The target is a nitroreductase domain-containing protein from Flavobacteriaceae.

Target sequence: MKEILRLSPSSINSQPWKFTFVSDEATKQKLSEVSWLNTSKVLDSDTIIVFSQIDDISSFEQQIEAELPEGAVNYFKEFIKPQSEAAIKAWFGKQVYLSLGVLLSACAEMGIDATPMEGIEPDNYDKILGLENYKTLAAVAIGYRAEDDKNQPSINPKSRRDFEKVIKTV

Starting minibinder sequence: MSWLAWLVLAEYGGDPKKLRKEARKLYRDYSKYFPKKERKELKRLANSDDPDDVIKALKILRRKGAAKDPKKRKIVKGGEVSDNWV

This is the structural model for those sequences.
């Protein structure tokens, strides 16, 4: 899972993320206390993967100047950097959620069960994990599916909007 | 090899031997949860030179084998992606 996340694509290869792997029981206990309705998922998990974005735009700019080609850095400076701080950080969040989609797909391919969680307290996750200049967006509980888990398709079929309401072909 | 299969292999250092080693371990531990007629194919997949076959063995052995192990951590949410996460 670590290489899967590290190799996830992002716009201009921006990589405005940090992934924290938590399997320590004492740390999971602390996180569970700030996970709202997801407390049991955190406690019952084998591992929690915490998905965080960079929260300091200057630190991000320093990172890409050191690591990315000049063309990518110029793209950021010309088209992204002039936007508001909120818009820039929303753009970081889009990249982090792209990596979340990659992880979920790879877990399915490997037969590993994964549950995303947004119902957490991000500031308290950041404090417990000692994350500076980052903002936690979501976490994923890793484990195995119980046979009687109501959320599996054989017990509770997926519900979706009608195909024609969400798919347009031109 | 699919992009997802390539990512899975990268998790094992890009080394097919490490990928097969994991699949063989799962087969040793969990083949008992399968009918005897299915074990031969699972063994073939787990030992295959094709990474896609080995990944298929990992998936089957985890979803239908390791998931039944009472020592493995179980979460309430199912499989691929639950519609009920918040």
């Amino acid at each position: 899972m670590k290489e899967i996340l590290r190799l996830s694509p992002s716009s201009i290869n921006s990589q405005p993320w940090k992934f924290t792997f938590v399997s320590d029981e004492a740390t999971k206990q602390k996180l569970s206390e700030v996970s709202w309705l997801n407390t049991s998922k955190v406690l019952d998990s084998d591992t929690i993967i915490v998905f965080s974005q960079i929260d300091d735009i200057s630190s991000f700019e320093q990172q890409i100047e050191a690591e990315l080609p000049e063309g990518a850095v110029n793209y950021f400076k010309e088209f992204i950097k002039p936007q508001s701080e909120a818009a820039i950080k929303a753009w970081f969040g889009k990249q982090v959620y792209l990596s979340l989609g990659v992880l979920l797909s790879a877990c399915a391919e490997m037969g590993i069960d994964a549950t995303p969680m947004e119902g957490i307290e991000p500031d308290n996750y950041d404090k417990i994990l000692g994350l500076e200049n980052y903002k936690t967006l979501a976490a994923v509980a890793i484990g195995y599916r119980a046979e009687d888990d109501k959320n599996q398709p054989s017990i509770n079929p997926k519900s979706r909007r009608d195909f024609e309401k969400v798919i347009k072909t031109v | 090899m699919s992009w997802l299969a390539w990512l899975v292999l990268a998790e094992y250092g890009g080394d097919p031997k490490k990928l097969r080693k994991e699949a063989r371990k799962l087969y040793r531990d969990y083949s008992k949860y399968f009918p005897k007629k299915e074990r031969k194919e699972l063994k073939r997949l787990a030992n295959s030179d094709d990474p896609d076959d080995v990944i298929k063995a990992l998936k089957i052995l985890r979803r239908k084998g390791a998931a039944k192990d009472p020592k493995k951590r179980k979460i309430v949410k199912g499989g691929e992606v639950s519609d009920n996460w918040v």

Nothing was measured in the laboratory; all structures and effects on binding are a model's predictions.

## Mutant 1: E11S

E11S, in the binder's first helix, lowered predicted affinity. E11 had hydrogen-bonded to the backbone of target M1, K2, E3 and I4 and rested against M1 and I4. The mutant could not be placed reliably on the target. A carboxylate suits the free backbone NH groups at the start of a helix, and serine was probably too short to reach them.

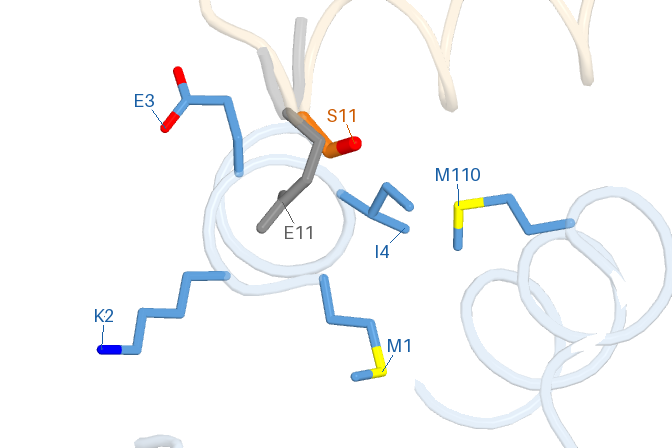
E11S beside target M1, K2, E3, I4 and M110, with the old side chain in gray, the new one in orange and target residues in blue. Each close-up shows one of several predicted models, with close polar atoms joined by dashes; the text counts only contacts that most of the models share.

## Mutant 2: E11Y

E11Y was predicted to be severely damaging, and no dependable binding arrangement emerged. Tyrosine has ample reach, but its bulky, neutral ring presumably could not reproduce glutamate's hydrogen bonds to the target's N-terminal backbone.

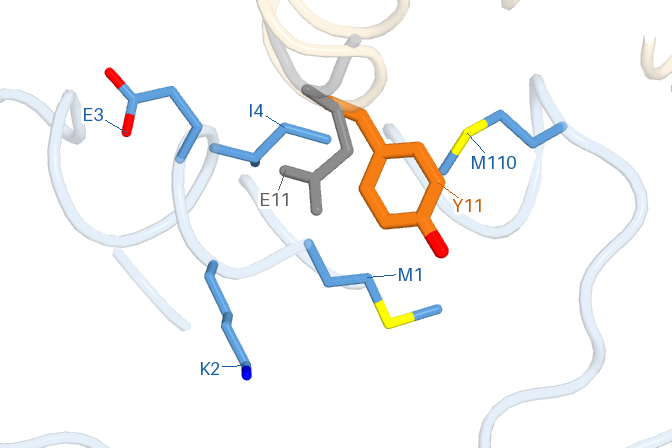
E11Y with target M1 to I4 and M110.

## Mutant 3: V86L

V86L, at the binder's C-terminus, was predicted to be tolerated, with about the same affinity as the parent sequence. Leucine kept the backbone hydrogen bonds to target E118 and G119, lost the one to N38 and made contact with L37. Elsewhere, binder I75 met target I142, while binder V81 and N84 lost hydrogen bonds to target K158 and N151, respectively. Gains and losses may have cancelled, and the replacement was not kept.

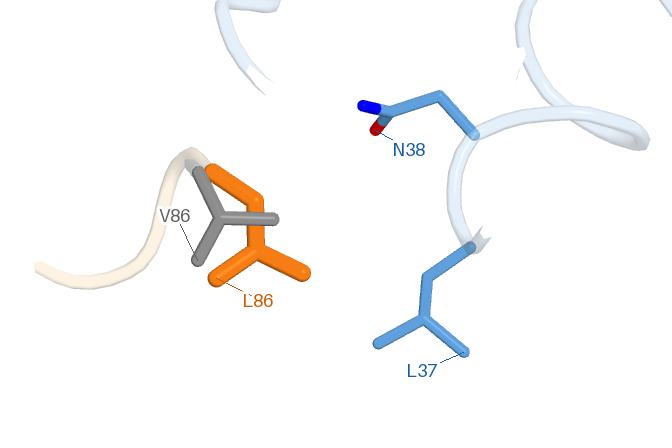
V86L beside target L37 and N38.

## Mutant 4: G78K

Predicted affinity was far lower with G78K, in the binder's long C-terminal loop. The glycine backbone had hydrogen-bonded to target D149, whereas the mutant's position on the target was uncertain. Although acidic target residues lay nearby, the long, positive side chain may have been hard to accommodate.

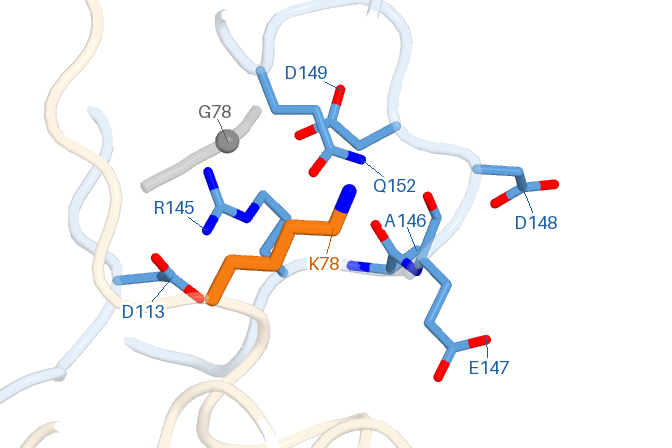
G78K laid onto the parent's pose, near target D113, R145, E147, D148 and D149.

## Mutant 5: E11V

E11V gave a much lower predicted affinity and no trustworthy pose. Valine's side chain cannot hydrogen-bond to the backbone of target M1 to I4, and it is poorly suited to helices. Together with serine and tyrosine, it suggested that this position needed both the reach and the carboxylate of glutamate.

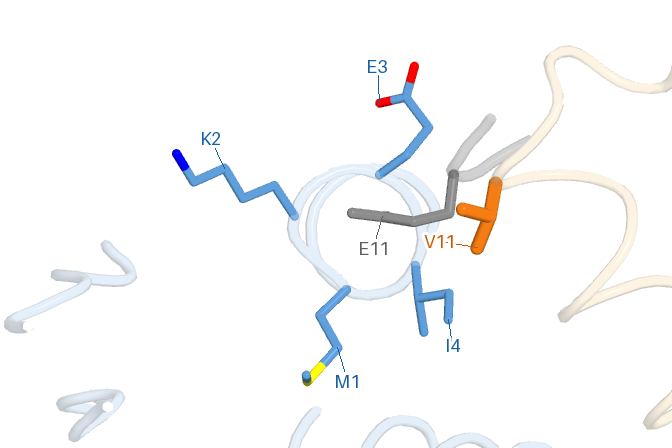
E11V with target M1, K2, E3 and I4.

## Mutant 6: G78D

G78D was predicted to be advantageous and became part of the parent sequence. In place of glycine's backbone bond to target D149, aspartate hydrogen-bonded to target T115 through both backbone and side chain. Binder K77 gained a salt bridge with target D113, and binder V76 settled against D149. Binder R63 moved away from the like charge of target R145, while binder I75 lost contact with target D44. A short hydrogen-bond acceptor may have seated the loop in a way that lysine could not.

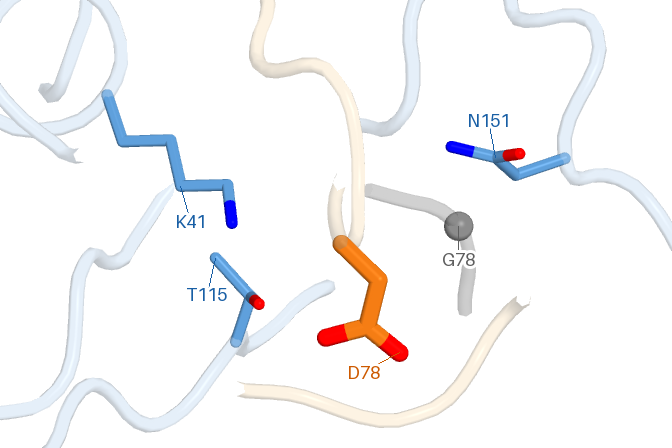
G78D near target K41, T115 and N151, with the old binder laid onto the new pose.

## Mutant 7: A10I

With A10I, in the first helix, predicted affinity fell far below that of the new parent sequence. Alanine had only grazed target E3 and L7. Isoleucine pressed against both, and binder L4 reached target E109. However, binder W3 came away from target P9 and V102, and binder W6 from target L7. The branched side chain probably displaced the helix, gaining local contact at its neighbours' expense.

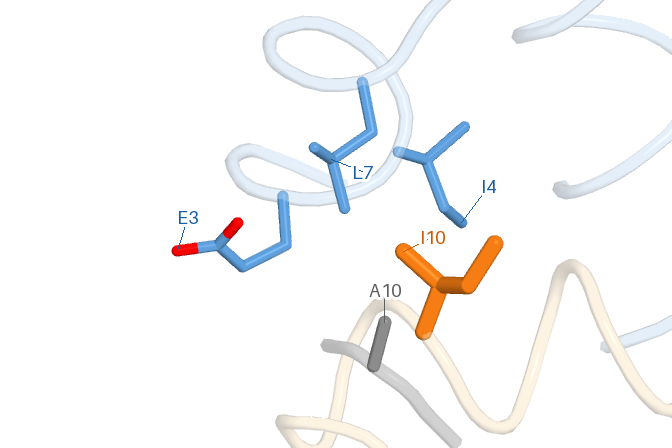
A10I beside target E3, I4 and L7.

## Mutant 8: R73N

The loop replacement R73N was predicted to be damaging. Arginine had formed a salt bridge with target E25, hydrogen-bonded to the backbone of L43, S45 and Y144, and lain along D44 to D46. Asparagine touched only Y144, and the pose shifted. Binder K74 took over the bridge to E25, along with the proximity to positive target K28, but binder K72 and K74 both left Y144. That exchange apparently did not make up for arginine's wider network.

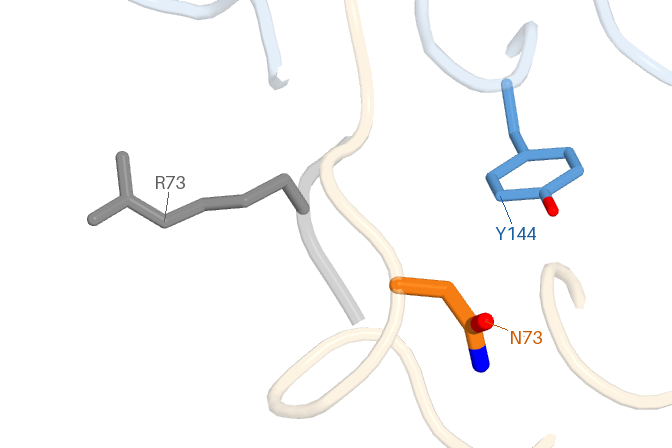
R73N beside target Y144, with the old binder laid onto the new pose.

## Mutant 9: D52E

Predicted affinity was higher with D52E, in the binder's fourth helix, and it was carried forward with G78D. Neither residue made a lasting contact with the target, so the contacts did not explain the gain. Glutamate's greater preference for helices may have contributed.

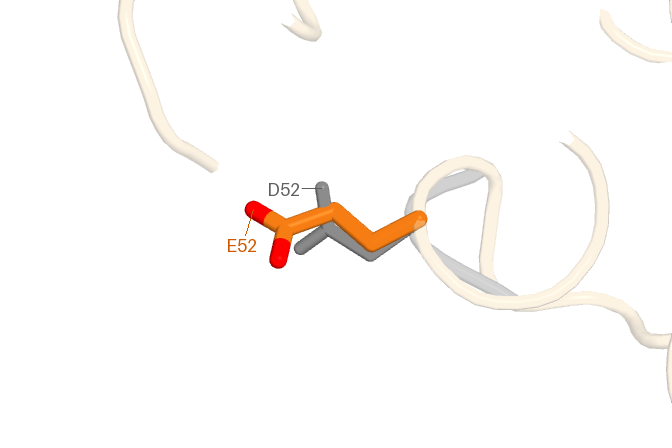
D52E, with no target residue close enough to be drawn.

## Mutant 10: V76A

Shortening a loop side chain with V76A lowered predicted affinity. Valine had rested on target D149, whereas alanine merely brushed A146. Neighbouring binder I75 also lost its backbone hydrogen bond with target A146, suggesting that valine's bulk helped hold this stretch in place.

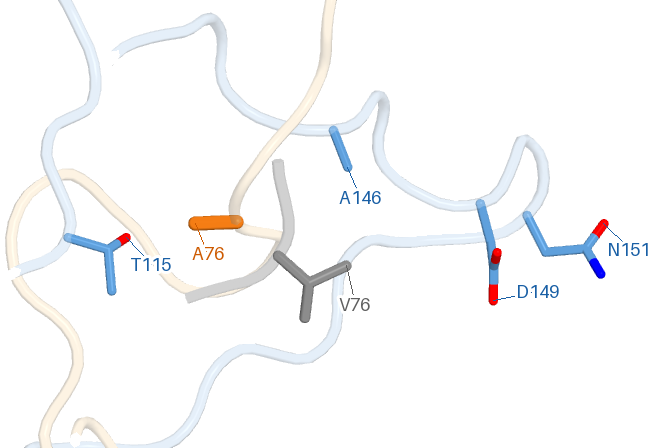
V76A among target T115, A146, D149 and N151.

## Mutant 11: L58F

L58F, in the fourth helix, was predicted to be damaging. Leucine and phenylalanine both made only glancing contact with target M110, leaving no clear cause at the interface. The larger ring may have fitted less well within the binder itself.

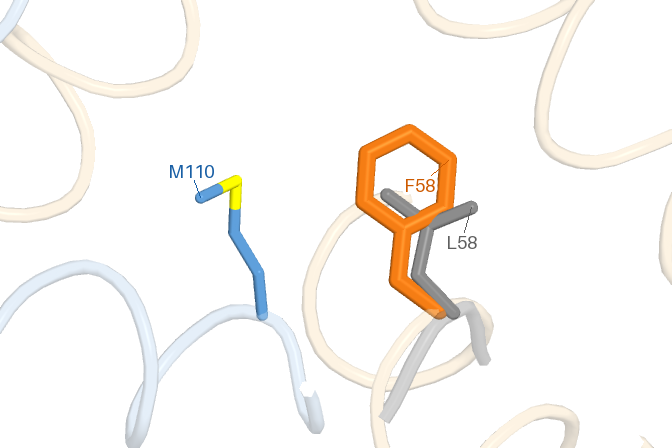
L58F near target M110.

## Mutant 12: R63I

Further along that helix, R63I left predicted affinity much lower. Isoleucine still lay against target G111 but could not form arginine's salt bridge with D113, and binder W3 lost contact with target P9. Losing the charge pair was the likeliest cause.

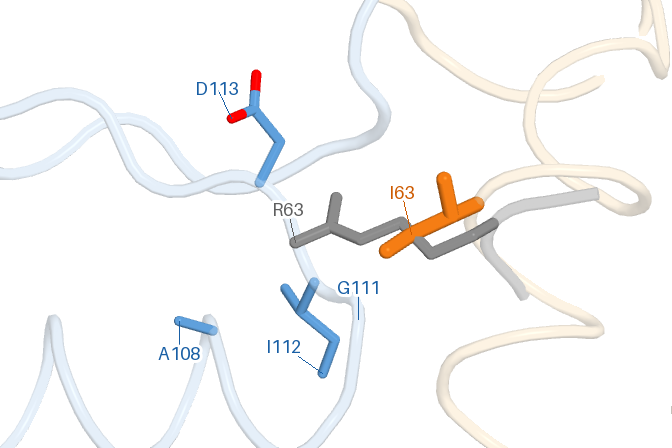
R63I with target A108, G111, I112 and D113.

## Mutant 13: S82Q

The loop mutant S82Q had lower predicted affinity than the parent sequence. Serine had lightly touched target N151 and K158, and glutamine found no consistent partner. So small a change in contacts explained little, though a compact residue may suit the loop's shape.

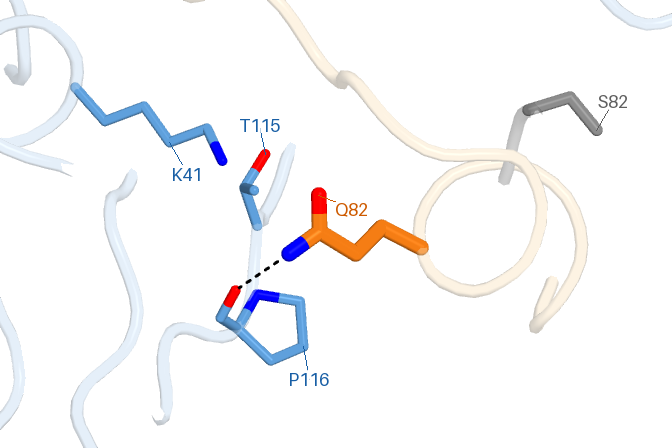
S82Q near target K41, T115 and P116, with the old binder laid onto the new pose.

## Mutant 14: W3Y

W3Y, near the start of the first helix, was predicted to be advantageous and joined the parent sequence. Tryptophan had packed against target P9 and V102, while tyrosine only skimmed L7, S8 and P9. Binder K72 also lost contact with target Y144. These losses did not account for the gain; possibly the smaller ring let the helix sit more comfortably.

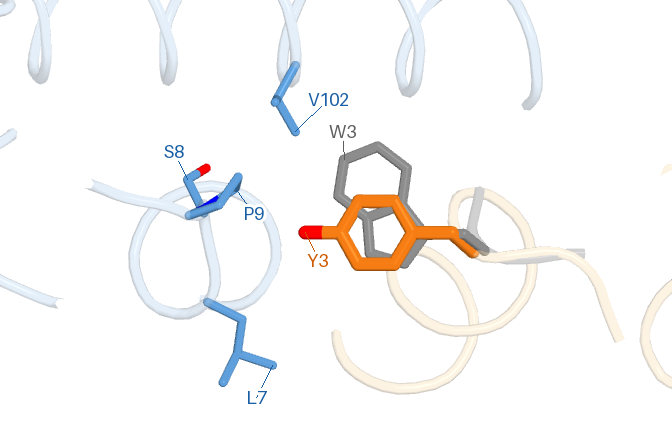
W3Y beside target L7, S8, P9 and V102.

## Mutant 15: V81Y

V81Y, in the loop, reduced predicted affinity and was not kept. Valine had sat against target P116 with a backbone hydrogen bond to K158, whereas tyrosine held no stable contact. Binder K72 and R73 gained contacts around target Y144 and D46, but binder L4 and L7 lost theirs with target A106 and L7, respectively. The ring was probably too large for the space beside P116.

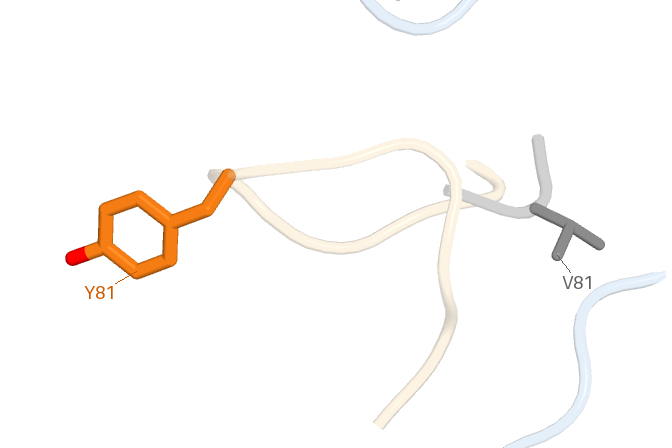
V81Y with the old binder laid onto the new pose and no target residue close enough to be drawn.

## Final design

The best design was mutant 14, G78D+D52E+W3Y. Its predicted affinity was far higher than that of the starting design, and its interface was modelled with confidence.

Final sequence: MSYLAWLVLAEYGGDPKKLRKEARKLYRDYSKYFPKKERKELKRLANSDDPEDVIKALKILRRKGAAKDPKKRKIVKDGEVSDNWV

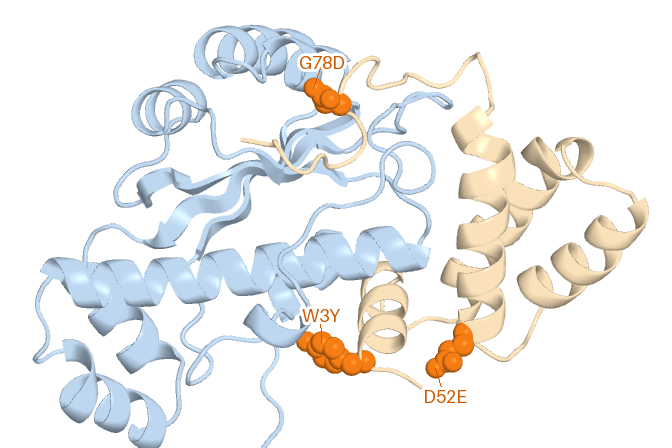
The final complex, with the target in pale blue, the binder in pale orange and the side chains of G78D+D52E+W3Y as orange spheres.

## What the target wants from a binder

In the binder's first helix, the predictions favored glutamate at position 11, bonded to the target's N-terminal backbone, over serine, valine or tyrosine. Binder L4, W6, L7 and V8, which were not varied, supplied nonpolar packing around target I4, L7, S105, A106 and M110. The smaller option was preferred nearby: alanine over isoleucine at 10, and tyrosine over tryptophan at 3.

In the fourth helix, the predictions favored arginine at 63, paired with target D113, while the untested binder R62 bonded to the backbone of target M110. Glutamate at 52 and leucine at 58 were preferred despite little or no target contact.

In the loop, they favored arginine at 73 for target E25, aspartate at 78, valine at 76 and 81, and serine at 82. Position 86, held mainly through its backbone, accepted valine or leucine. The loop's exact partners were less certain: in the final model, binder D78 bonded to target K41, D149 and N151 instead of T115.

Overall, the predictions argued against removing the long charged side chains at binder positions 11, 63 and 73, placing lysine at 78, trimming 76, or adding bulk at 10, 58, 81 and 82.